# Tuning a minibinder against a VRR-NUC domain protein

The starting design is a 64-residue minibinder that lies against a VRR-NUC domain-containing protein from Alphaproteobacteria.

Target: MLKLRPELAASTAARKARSKGSPEDRLHRAVASYLSLALHDDECLWWHCPNGEYRSPKTAAKLKAFGVRPGVPDICLILPGGTAGFIELKAEKGVLSPTQKAFSLRSNSIGAKWAVCRSLEEVAITLNNWGVPLHATLFNNQICKRLA

Starting binder: DENELEVLIRNGSEKAYLTLDVSSISEEQLRDFLVDIADYEGFDDDEEVDRNIEAIIAQFERRR

Folding the sequences together gives this model.
């Protein structure tokens, strides 16, 4: 039996509720948690489009009939001013699929914002560049980040 | 800013530093976020991470 510290029980439970994931899964989870804190719905609305999960053939056929589109980015947003935004999340060495590339070209030509991000920091930088007010600031051990 | 919380999660010599606007978030949202950040950073000293997170939560609760 692992040691259980009562004063740590809430964090232990929250951590144990999470399954092991790939680096990309961990990035997805961190991004979703970050956006939940950093974005206020009246300034920027966002949601996850779950296009990457395994689906039984029956479920896949149903979703196709309802208009699911391959290549839709992981994170979809309504930016300040009403412009659509899209963020594709990739692990450090992940590549864009042909449908993801096609989506980026089409969305950009319509005037939406599109980016691929490979880290939580890149998501924050991208949103800042798009004019999104961010209510959480991230730092790590980079040359220009220090504790005050 | 009185609504900003500065937090540091440590795992040995590794660290993640954050500044958060906590004016409209719950304890559960903050805990979930800190757990997700530690997981994303690859922090693997579970007891140290959990201890850091609960200390931050306690600090957050004292401000309310």
């Amino acid at each position: 039996m692992l040691k259980l510290r009562p004063e740590l029980a809430a964090s232990t439970a929250a951590r144990k509720a999470r399954s092991k994931g790939s680096p990309e899964d961990r990035l997805h989870r961190a991004v979703a948690s970050y956006l939940s804190l950093a974005l206020h719905d009246d300034e920027c609305l966002w949601w996850h489009c779950p296009n990457g999960e395994y689906r039984s053939p029956k479920t896949a056929a149903k979703l196709k009939a309802f208009g699911v589109r391959p290549g839709v980015p992981d994170i979809c947003l309504i930016l300040p001013g009403g412009t659509a935004g899209f963020i594709e999340l990739k692990a450090e060495k992940g590549v864009l699929s042909p449908t993801q590339k096609a989506f980026s070209l089409r969305s950009n030509s319509i005037g939406a914002k599109w980016a691929v991000c490979r880290s939580l920091e890149e998501v924050a930088i991208t949103l800042n560049n798009w004019g999104v007010p961010l209510h959480a600031t991230l730092f790590n051990n980079q040359i220009c980040k220090r504790l005050a | 800013d009185e609504n900003e919380l500065e937090v540091l999660i440590r795992n040995g010599s590794e660290k993640a530093y954050l500044t958060l606007d906590v004016s409209s978030i719950s304890e559960e949202q903050l805990r979930d976020f800190l757990v997700d950040i530690a997981d994303y950073e690859g922090f693997d000293d579970d007891e140290e991470v959990d201890r850091n997170i609960e200390a931050i939560i306690a600090q957050f609760e004292r401000r309310r």

The binder's second strand pairs with the target's backbone from His135 to Phe139. Its first helix sets Phe33 and Tyr40 against a largely nonpolar surface that includes target Ala30, Tyr34, Leu37 and Leu120, while its acidic residues meet several target arginines. All structures and effects on binding here are computed, not measured. Each mutant is made from the running best and compared with it.

## E47A/E54D

In the binder's second helix, Glu47 forms a salt bridge with target Arg5, and Glu54 touches target Leu8 and hydrogen bonds to Ser11. What happens when both are shortened?

Predicted binding is about the same, so the starting design stays. Ala47 makes no lasting contact, but the binder shifts and Asp54 pairs with target Arg15, perhaps offsetting the loss.

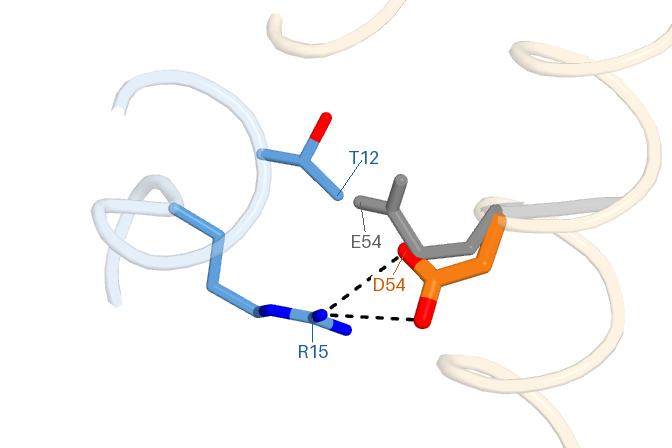
E54D near target Thr12 and Arg15, with the old binder laid onto the new pose, the old side chain gray, the new one orange and target residues blue. Dashes in these pictures mark polar contacts in a single prediction; the text goes by what most predictions agree on, which may be fewer bonds.

## S24A/Y40D

Binder Ser24, in a loop, grazes target His40. Tyr40 rests on target Leu27, Ala30 and Leu120 and hydrogen bonds to the Leu120 backbone. How do alanine and aspartate fare in their places?

The predicted effect is negative, and the mutant is dropped. It has no reliable placement on the target. Putting a short, charged side chain on that nonpolar patch is the likelier cause, though the swaps are not separated.

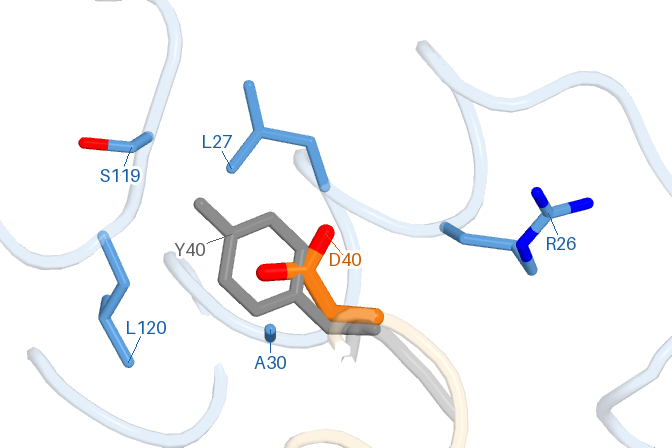
Y40D with target Leu27, Ala30 and Leu120.

## Y17F/Q29L

Binder Tyr17 pairs with the backbone of target Phe139 and leans on Phe139 and Leu147. Gln29, in the first helix, touches target Leu37. What does making both less polar do?

The modelled interaction gets stronger, and this mutant becomes the running best. Phe17 keeps the backbone bond, while Leu29 covers target Ser36 and Leu37. In the shifted pose, binder Leu30 also reaches target Leu37, and Phe33 reaches Leu120. Better burial of this nonpolar surface may explain the gain.

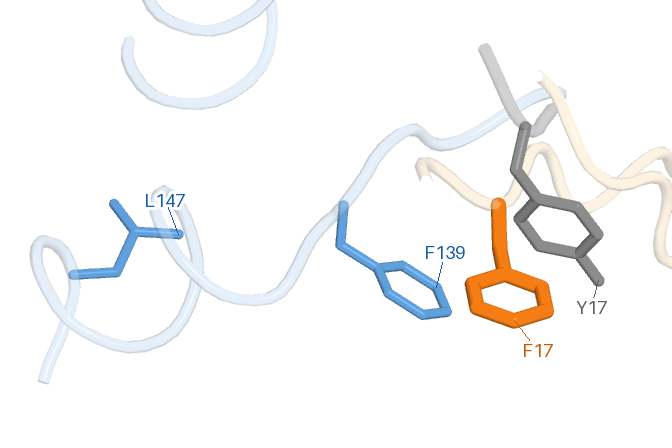
Y17F with target Phe139 and Leu147.

## L29F/D36Y

Binder Leu29 sits on target Ser36 and Leu37, while Asp36 touches target Arg29 and hydrogen bonds to Ser33. How does the first helix take an aromatic ring at each position?

Predicted binding is much weaker, and neither swap is kept. No convincing complex emerges. The rings may crowd the facing target helix, but either could be responsible.

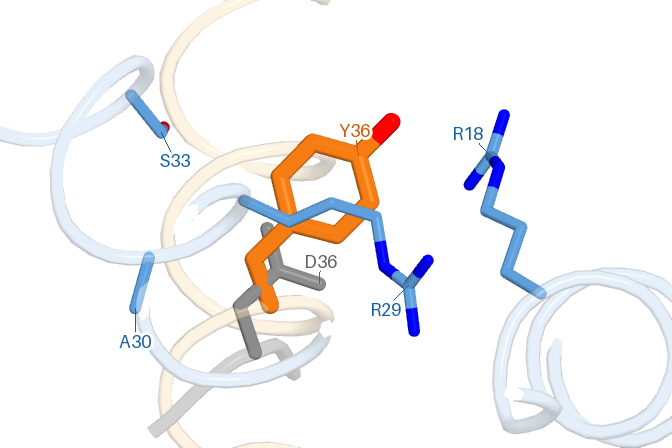
D36Y with target Arg29, Ala30 and Ser33.

## L20I/I25T

Binder Leu20, in the second strand, brushes target His135 and Ala136, and Ile25 in the following loop contacts Leu37 and His135. What comes of isoleucine and threonine here?

The predicted effect is neutral, leaving the running best in place. Ile20 settles against target Leu37 and Ala136, and Thr25 holds only Leu37. Binder Leu29 and Leu30 slip off that leucine, so gains and losses may cancel.

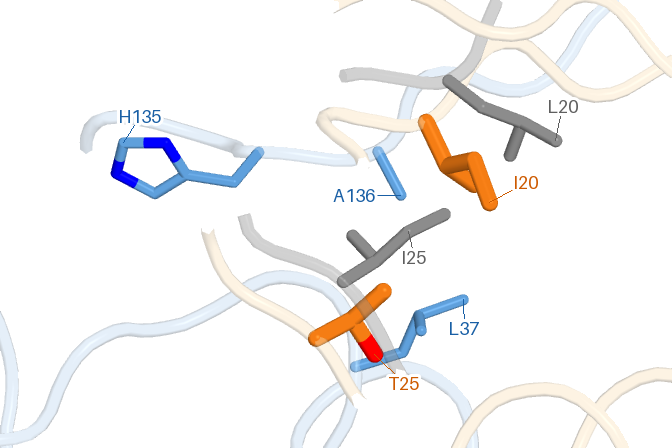
L20I and I25T with target Leu37, His135 and Ala136.

## A16V/S24A

Binder Ala16 lies at the edge of contact with target Phe139 and Asn140, and Ser24 now has a backbone hydrogen bond to target His40. What if both become more hydrophobic?

The pair is predicted to strengthen binding and is carried forward. Val16 remains peripheral, while Ala24 keeps the hydrogen bond and nestles against target His135, perhaps steadying the loop. Its presence here also points to Y40D as the earlier problem.

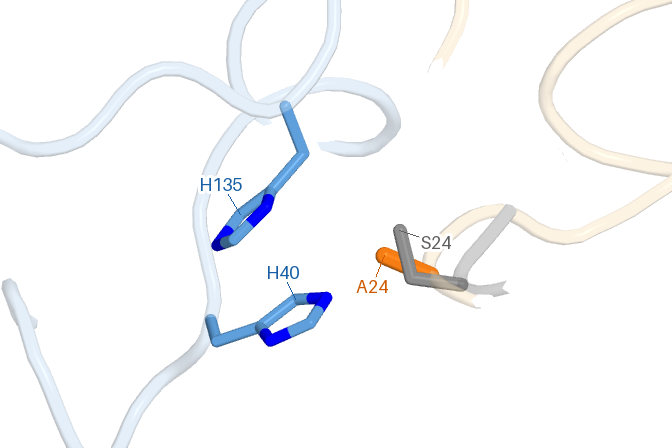
S24A with target His40 and His135.

## V16R/S26H/R31E/D36W

Binder Val16 skims target Phe139 and Asn140, Ser26 skims Leu37, and Arg31 has no regular partner. Asp36 still meets target Arg29 and Ser33. What do these changes in size and charge add up to?

Predicted binding hardly changes, and the mutant is set aside. Arg16 and His26 stay marginal, Glu31 touches target Leu8, and Trp36 spreads over target Ser19, Arg29 and Ser33. Binder Asp46 and Asp50 lose their salt bridges to target Arg15, possibly cancelling any benefit. Position 36 can evidently hold a large ring in some settings.

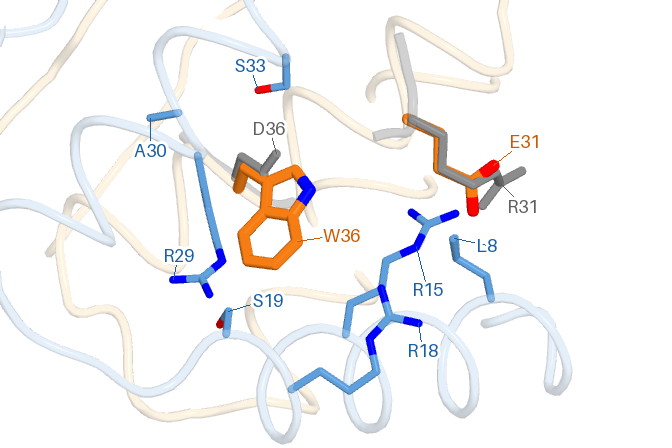
D36W and R31E with target Leu8, Ser19, Arg29 and Ser33.

## E14A/V35T

Binder Glu14, in the second strand, has no persistent target contact, and Val35 in the first helix lies against target Arg15. What follows from trimming one and giving the other a hydroxyl?

The modelled interaction gets far weaker, so both swaps are discarded. Ala14 stays free, and Thr35 touches target Arg15 and Arg18. Farther away, binder Ala24 and Ile25 leave target His135, and the bond to His40 goes. The local contacts do not explain that release.

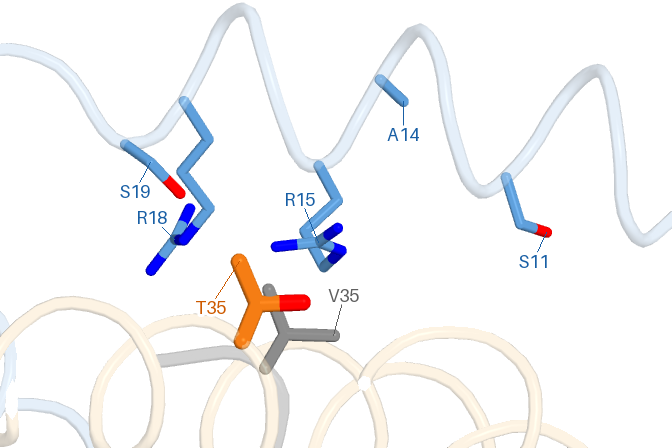
V35T with target Arg15 and Arg18.

## F17R/L20I/D32Y/E54L

Binder Phe17 pairs with the backbone of target Phe139. Leu20 is only loosely near target His135 and Ala136, as are Asp32 near Ser33 and Glu54 near Leu8. How does this combination fare?

The predicted effect is strongly negative, and the running best stands. Arg17 preserves the backbone bond, Tyr32 stays marginal, and Ile20 and Leu54 contact target Ala136 and Leu8, respectively. The loop at binder positions 24 and 25 again lets go of target His40 and His135, which may outweigh those additions.

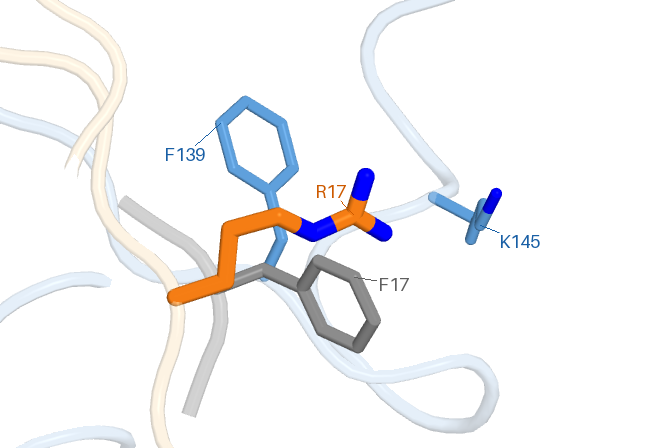
F17R with target Phe139 and Lys145.

## V35T/E41A

Binder Val35 touches target Arg15, and Glu41, late in the first helix, hydrogen bonds to target Asn140. What does threonine do when paired with alanine at 41?

Predicted binding is far weaker, and the mutant is not kept. Thr35 still meets target Arg15, Ala41 gives up the hydrogen bond, and the same loop contacts vanish. V35T is shared by two large losses, which makes it a suspect, although it never appears alone.

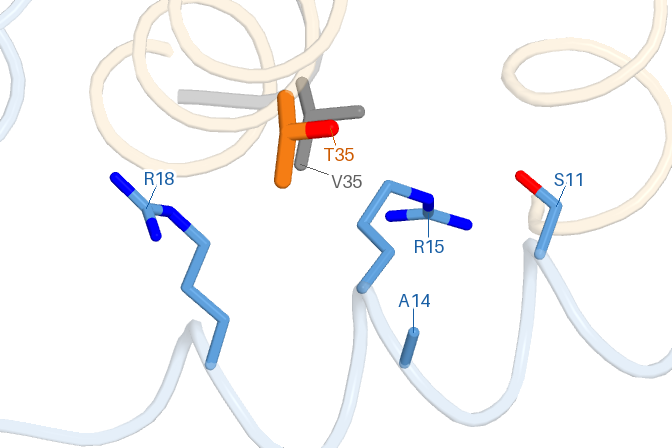
V35T with target Ala14, Arg15 and Arg18.

## V16N/L18Q/D36E/I53H

In the binder's second strand, Val16 is near target Phe139 and Asn140, and Leu18 rests on Leu138. Asp36 contacts target Arg29 and Ser33, while Ile53 has no stable partner. What happens with this more polar set?

These swaps are predicted to weaken binding greatly and are dropped. The binder's position becomes uncertain. Losing the leucine-to-leucine contact is a plausible cause, as a buried glutamine would need hydrogen-bond partners.

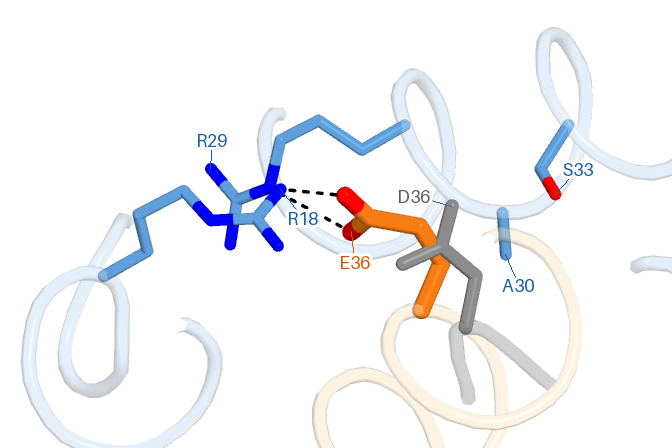
D36E with target Arg29, Ala30 and Ser33.

## F17Y/F33Y

Binder Phe17 bonds to the backbone of target Phe139, and Phe33 is set among target Ser33, Tyr34, Leu37 and Leu120. What does adding a hydroxyl to each ring do?

The modelled interaction gets much weaker, and both phenylalanines stay. No dependable pose is found. Since the starting design docks with Tyr17, suspicion falls on Tyr33, whose hydroxyl may fit poorly in a snug, mostly nonpolar site.

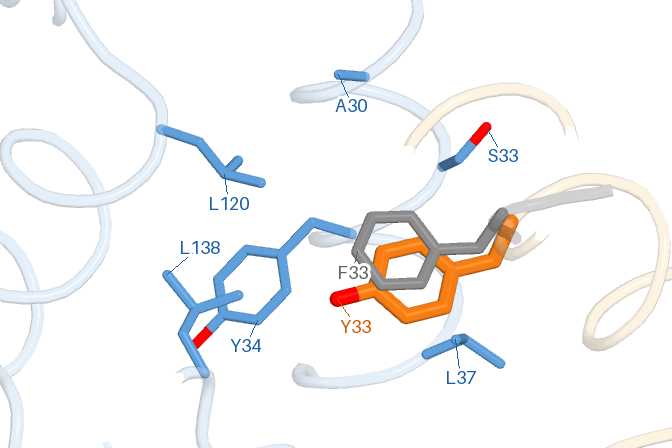
F33Y with target Ser33, Tyr34, Leu37 and Leu120.

## V35E/D36E

Binder Val35 lies against target Arg15, and Asp36 against target Arg29 and Ser33. How do two glutamates suit these neighbors?

Predicted binding holds level, so the running best is unchanged. Glu35 forms a salt bridge with target Arg15, and Glu36 forms one with Arg29 but lacks the side-chain hydrogen bond to Ser33. Exposed ion pairs often gain little because water competes for them, which may apply here. Glu36 now seems an unlikely sole cause of the earlier loss.

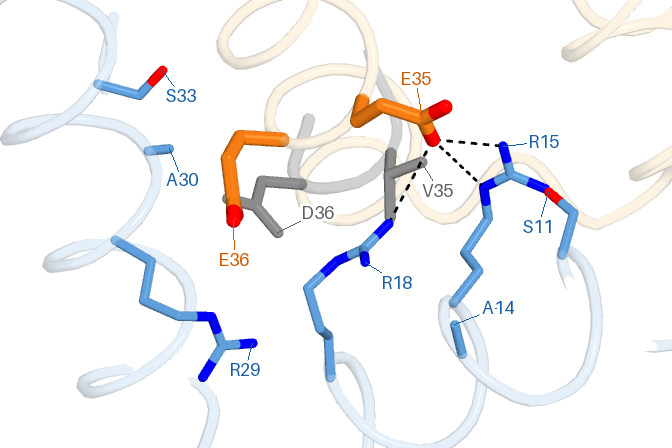
D36E and V35E with target Arg15, Arg29 and Ser33.

## F33W/D39E

Binder Phe33 fills its site by target Tyr34, Leu37 and Leu120. Asp39 touches target Ser19 and Arg26 and forms a salt bridge with Arg29. What if each grows while keeping its character?

The predicted effect is sharply negative, and neither swap survives. The complex has no trustworthy arrangement. Tryptophan may overfill the site, consistent with the tyrosine mutant, though Glu39 could contribute.

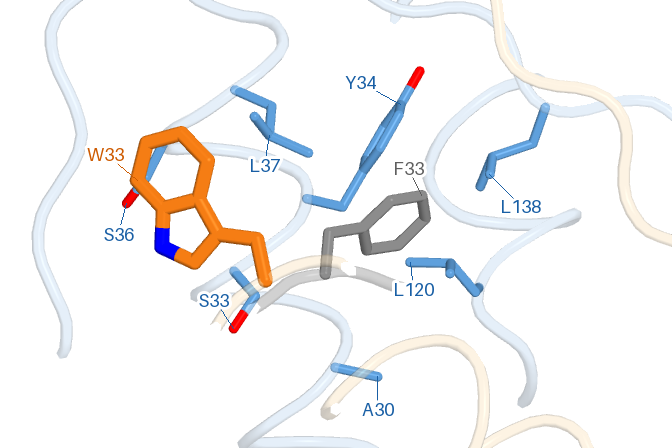
F33W with target Tyr34, Leu37 and Leu120.

## L30K/F33T/V49Q/D50I

Binder Leu30 and Phe33 both cover target Leu37. In the second helix, Val49 grazes target Arg15, while Asp50 touches target Leu8, hydrogen bonds to Thr12 and pairs with Arg15. What results from reversing the polarity of all four?

Predicted binding is much weaker, and the mutant is discarded. It fails to settle into a credible pose. Lysine and threonine probably strip away the nonpolar cover of target Leu37, and isoleucine cannot replace the polar bonds of Asp50.

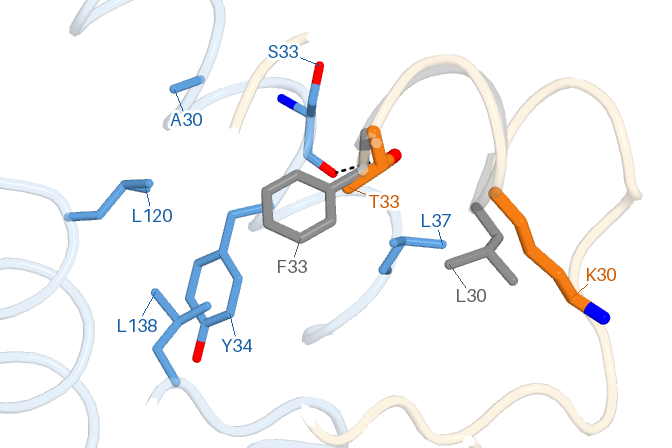
F33T and L30K with target Tyr34, Leu37 and Leu120.

## D1S/K15E/D32R/D44P

Binder Asp1 and Asp44, at the chain's start and between the helices, have no regular target contact. Lys15 skims target Asn140 and Asn141, and Asp32 skims Ser33. Do swaps at such peripheral positions move the prediction?

The predicted effect is positive, giving a new running best. Glu15 extends the backbone pairing to target Asn141, and Pro44 meets target Ala10, while Ser1 and Arg32 remain peripheral. In the shifted pose, the target's N-terminal segment runs along the binder's first strand: Leu5 and Val7 touch target Pro6, and Glu6 pairs with target Arg5. This added surface probably outweighs lost contacts at binder Val35 and Asp50, but no single swap can be credited.

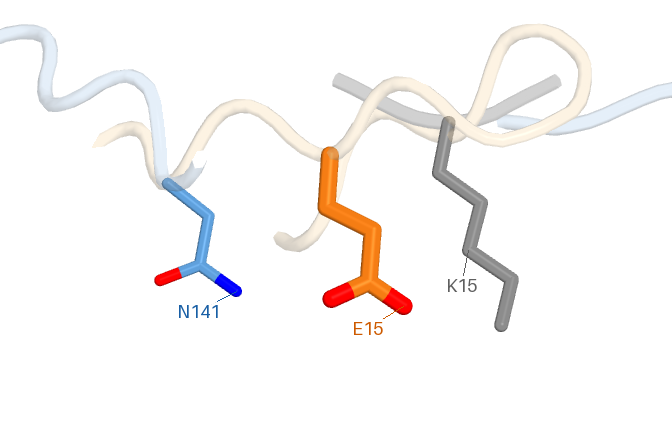
K15E with target Asn141, the old binder laid onto the new pose.

## A24S/I56S

Binder Ala24 contacts target His135 and bonds through its backbone to His40. Ile56, in the second helix, now supports target Pro6 and Leu8. What does serine do at both?

The swaps are predicted to weaken binding substantially and are not adopted. Neither serine holds a target contact, and the binder's first strand loses target Arg5 and Pro6. Two nonpolar supports seem to have gone at once.

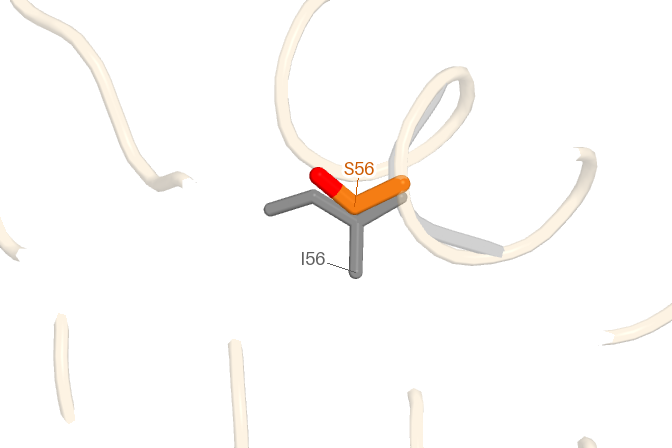
I56S, with the old binder laid onto the new pose and no target residue close enough to draw.

## R10H/L29M/D36W/P44E

Binder Arg10 forms a salt bridge with target Glu7 and pairs with the backbone of Leu8, while Pro44 touches Ala10. Leu29 covers target Ser36 and Leu37, and Asp36 meets target Arg29 and Ser33. How does this set fare?

The modelled interaction gets far weaker, so the running best remains. His10 loses its partners, Glu44 only brushes target Arg15, Met29 keeps just Leu37, and Trp36 just Arg29. The first strand also releases target Arg5 and Pro6. Since Trp36 is tolerated in an earlier mutant, losing the N-terminal segment is the likelier explanation.

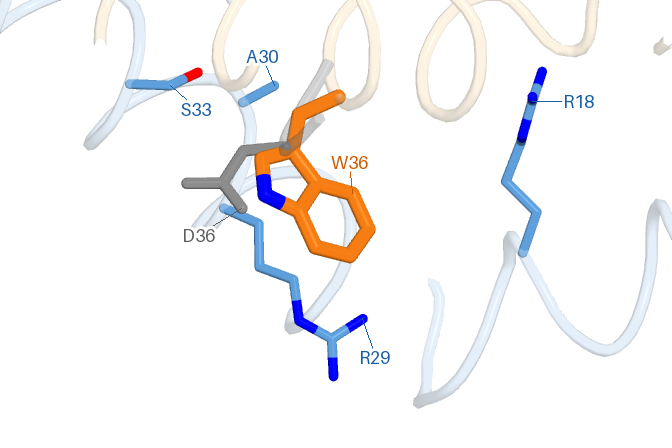
D36W with target Arg29, Ala30 and Ser33.

## D21A/I25L/L34Y/I56H

Binder Asp21 pairs with the backbone of target His135, and Ile25 touches His135 and Leu37. Leu34 lies just within reach of target Leu8, and Ile56 supports Pro6 and Leu8. What do these replacements bring?

Predicted binding is far weaker, and none is kept. The binder cannot be placed with confidence. The swaps may disturb both the His135 region and the N-terminal segment, but their shares are unknown.

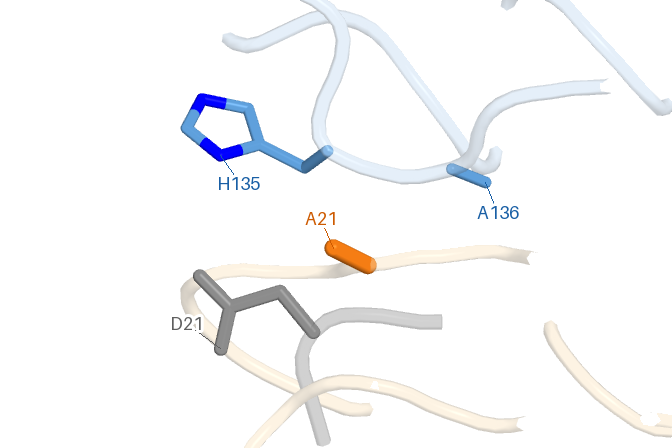
D21A with target His135 and Ala136, the mutant laid onto the earlier design's pose.

## What this target wants from a binder

The overall best carries D1S/K15E/A16V/Y17F/S24A/Q29L/D32R/D44P. Its predicted binding is far stronger than the starting design's, and its interface is modelled with confidence.

Final binder: SENELEVLIRNGSEEVFLTLDVSAISEELLRRFLVDIADYEGFPDDEEVDRNIEAIIAQFERRR

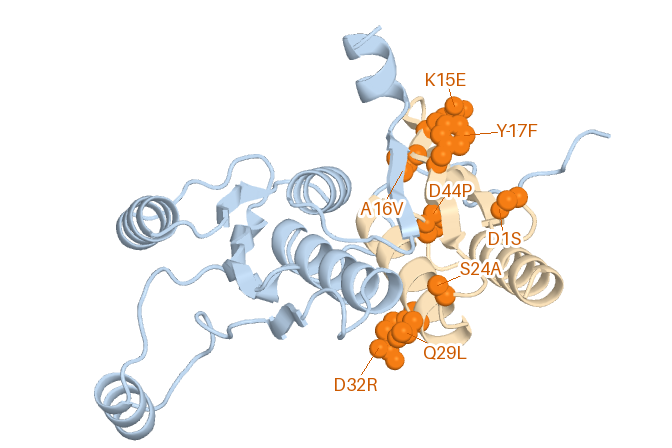
The final complex, with the target pale blue, the binder pale orange and side chains that differ from the start as orange spheres.

The predictions favor a binder that pairs backbones with two stretches of the target. Binder positions 15 to 21 follow target His135 to Asn141, with Leu18 against Leu138. The first strand holds target Arg5 to Leu8, with Glu6 and Arg10 supplying complementary charges and Ile56 giving nonpolar support.

Between them, the predictions favor nonpolar cover for target Leu37 and Leu120: Ile25, Leu29, Leu30, phenylalanine at 33 and tyrosine at 40, with a small Ala24 by target His135. Acidic side chains at binder positions 36 and 39 suit the nearby arginines, although extra salt bridges there bring no predicted gain.

The changes to avoid, each seen only alongside others, are resizing Phe33, putting polar side chains at 18, 30 or 56, and placing aspartate at 40 or threonine at 35. Large predicted losses repeatedly accompany release of the His135 region or the N-terminal segment, so the predictions favor keeping both in hand.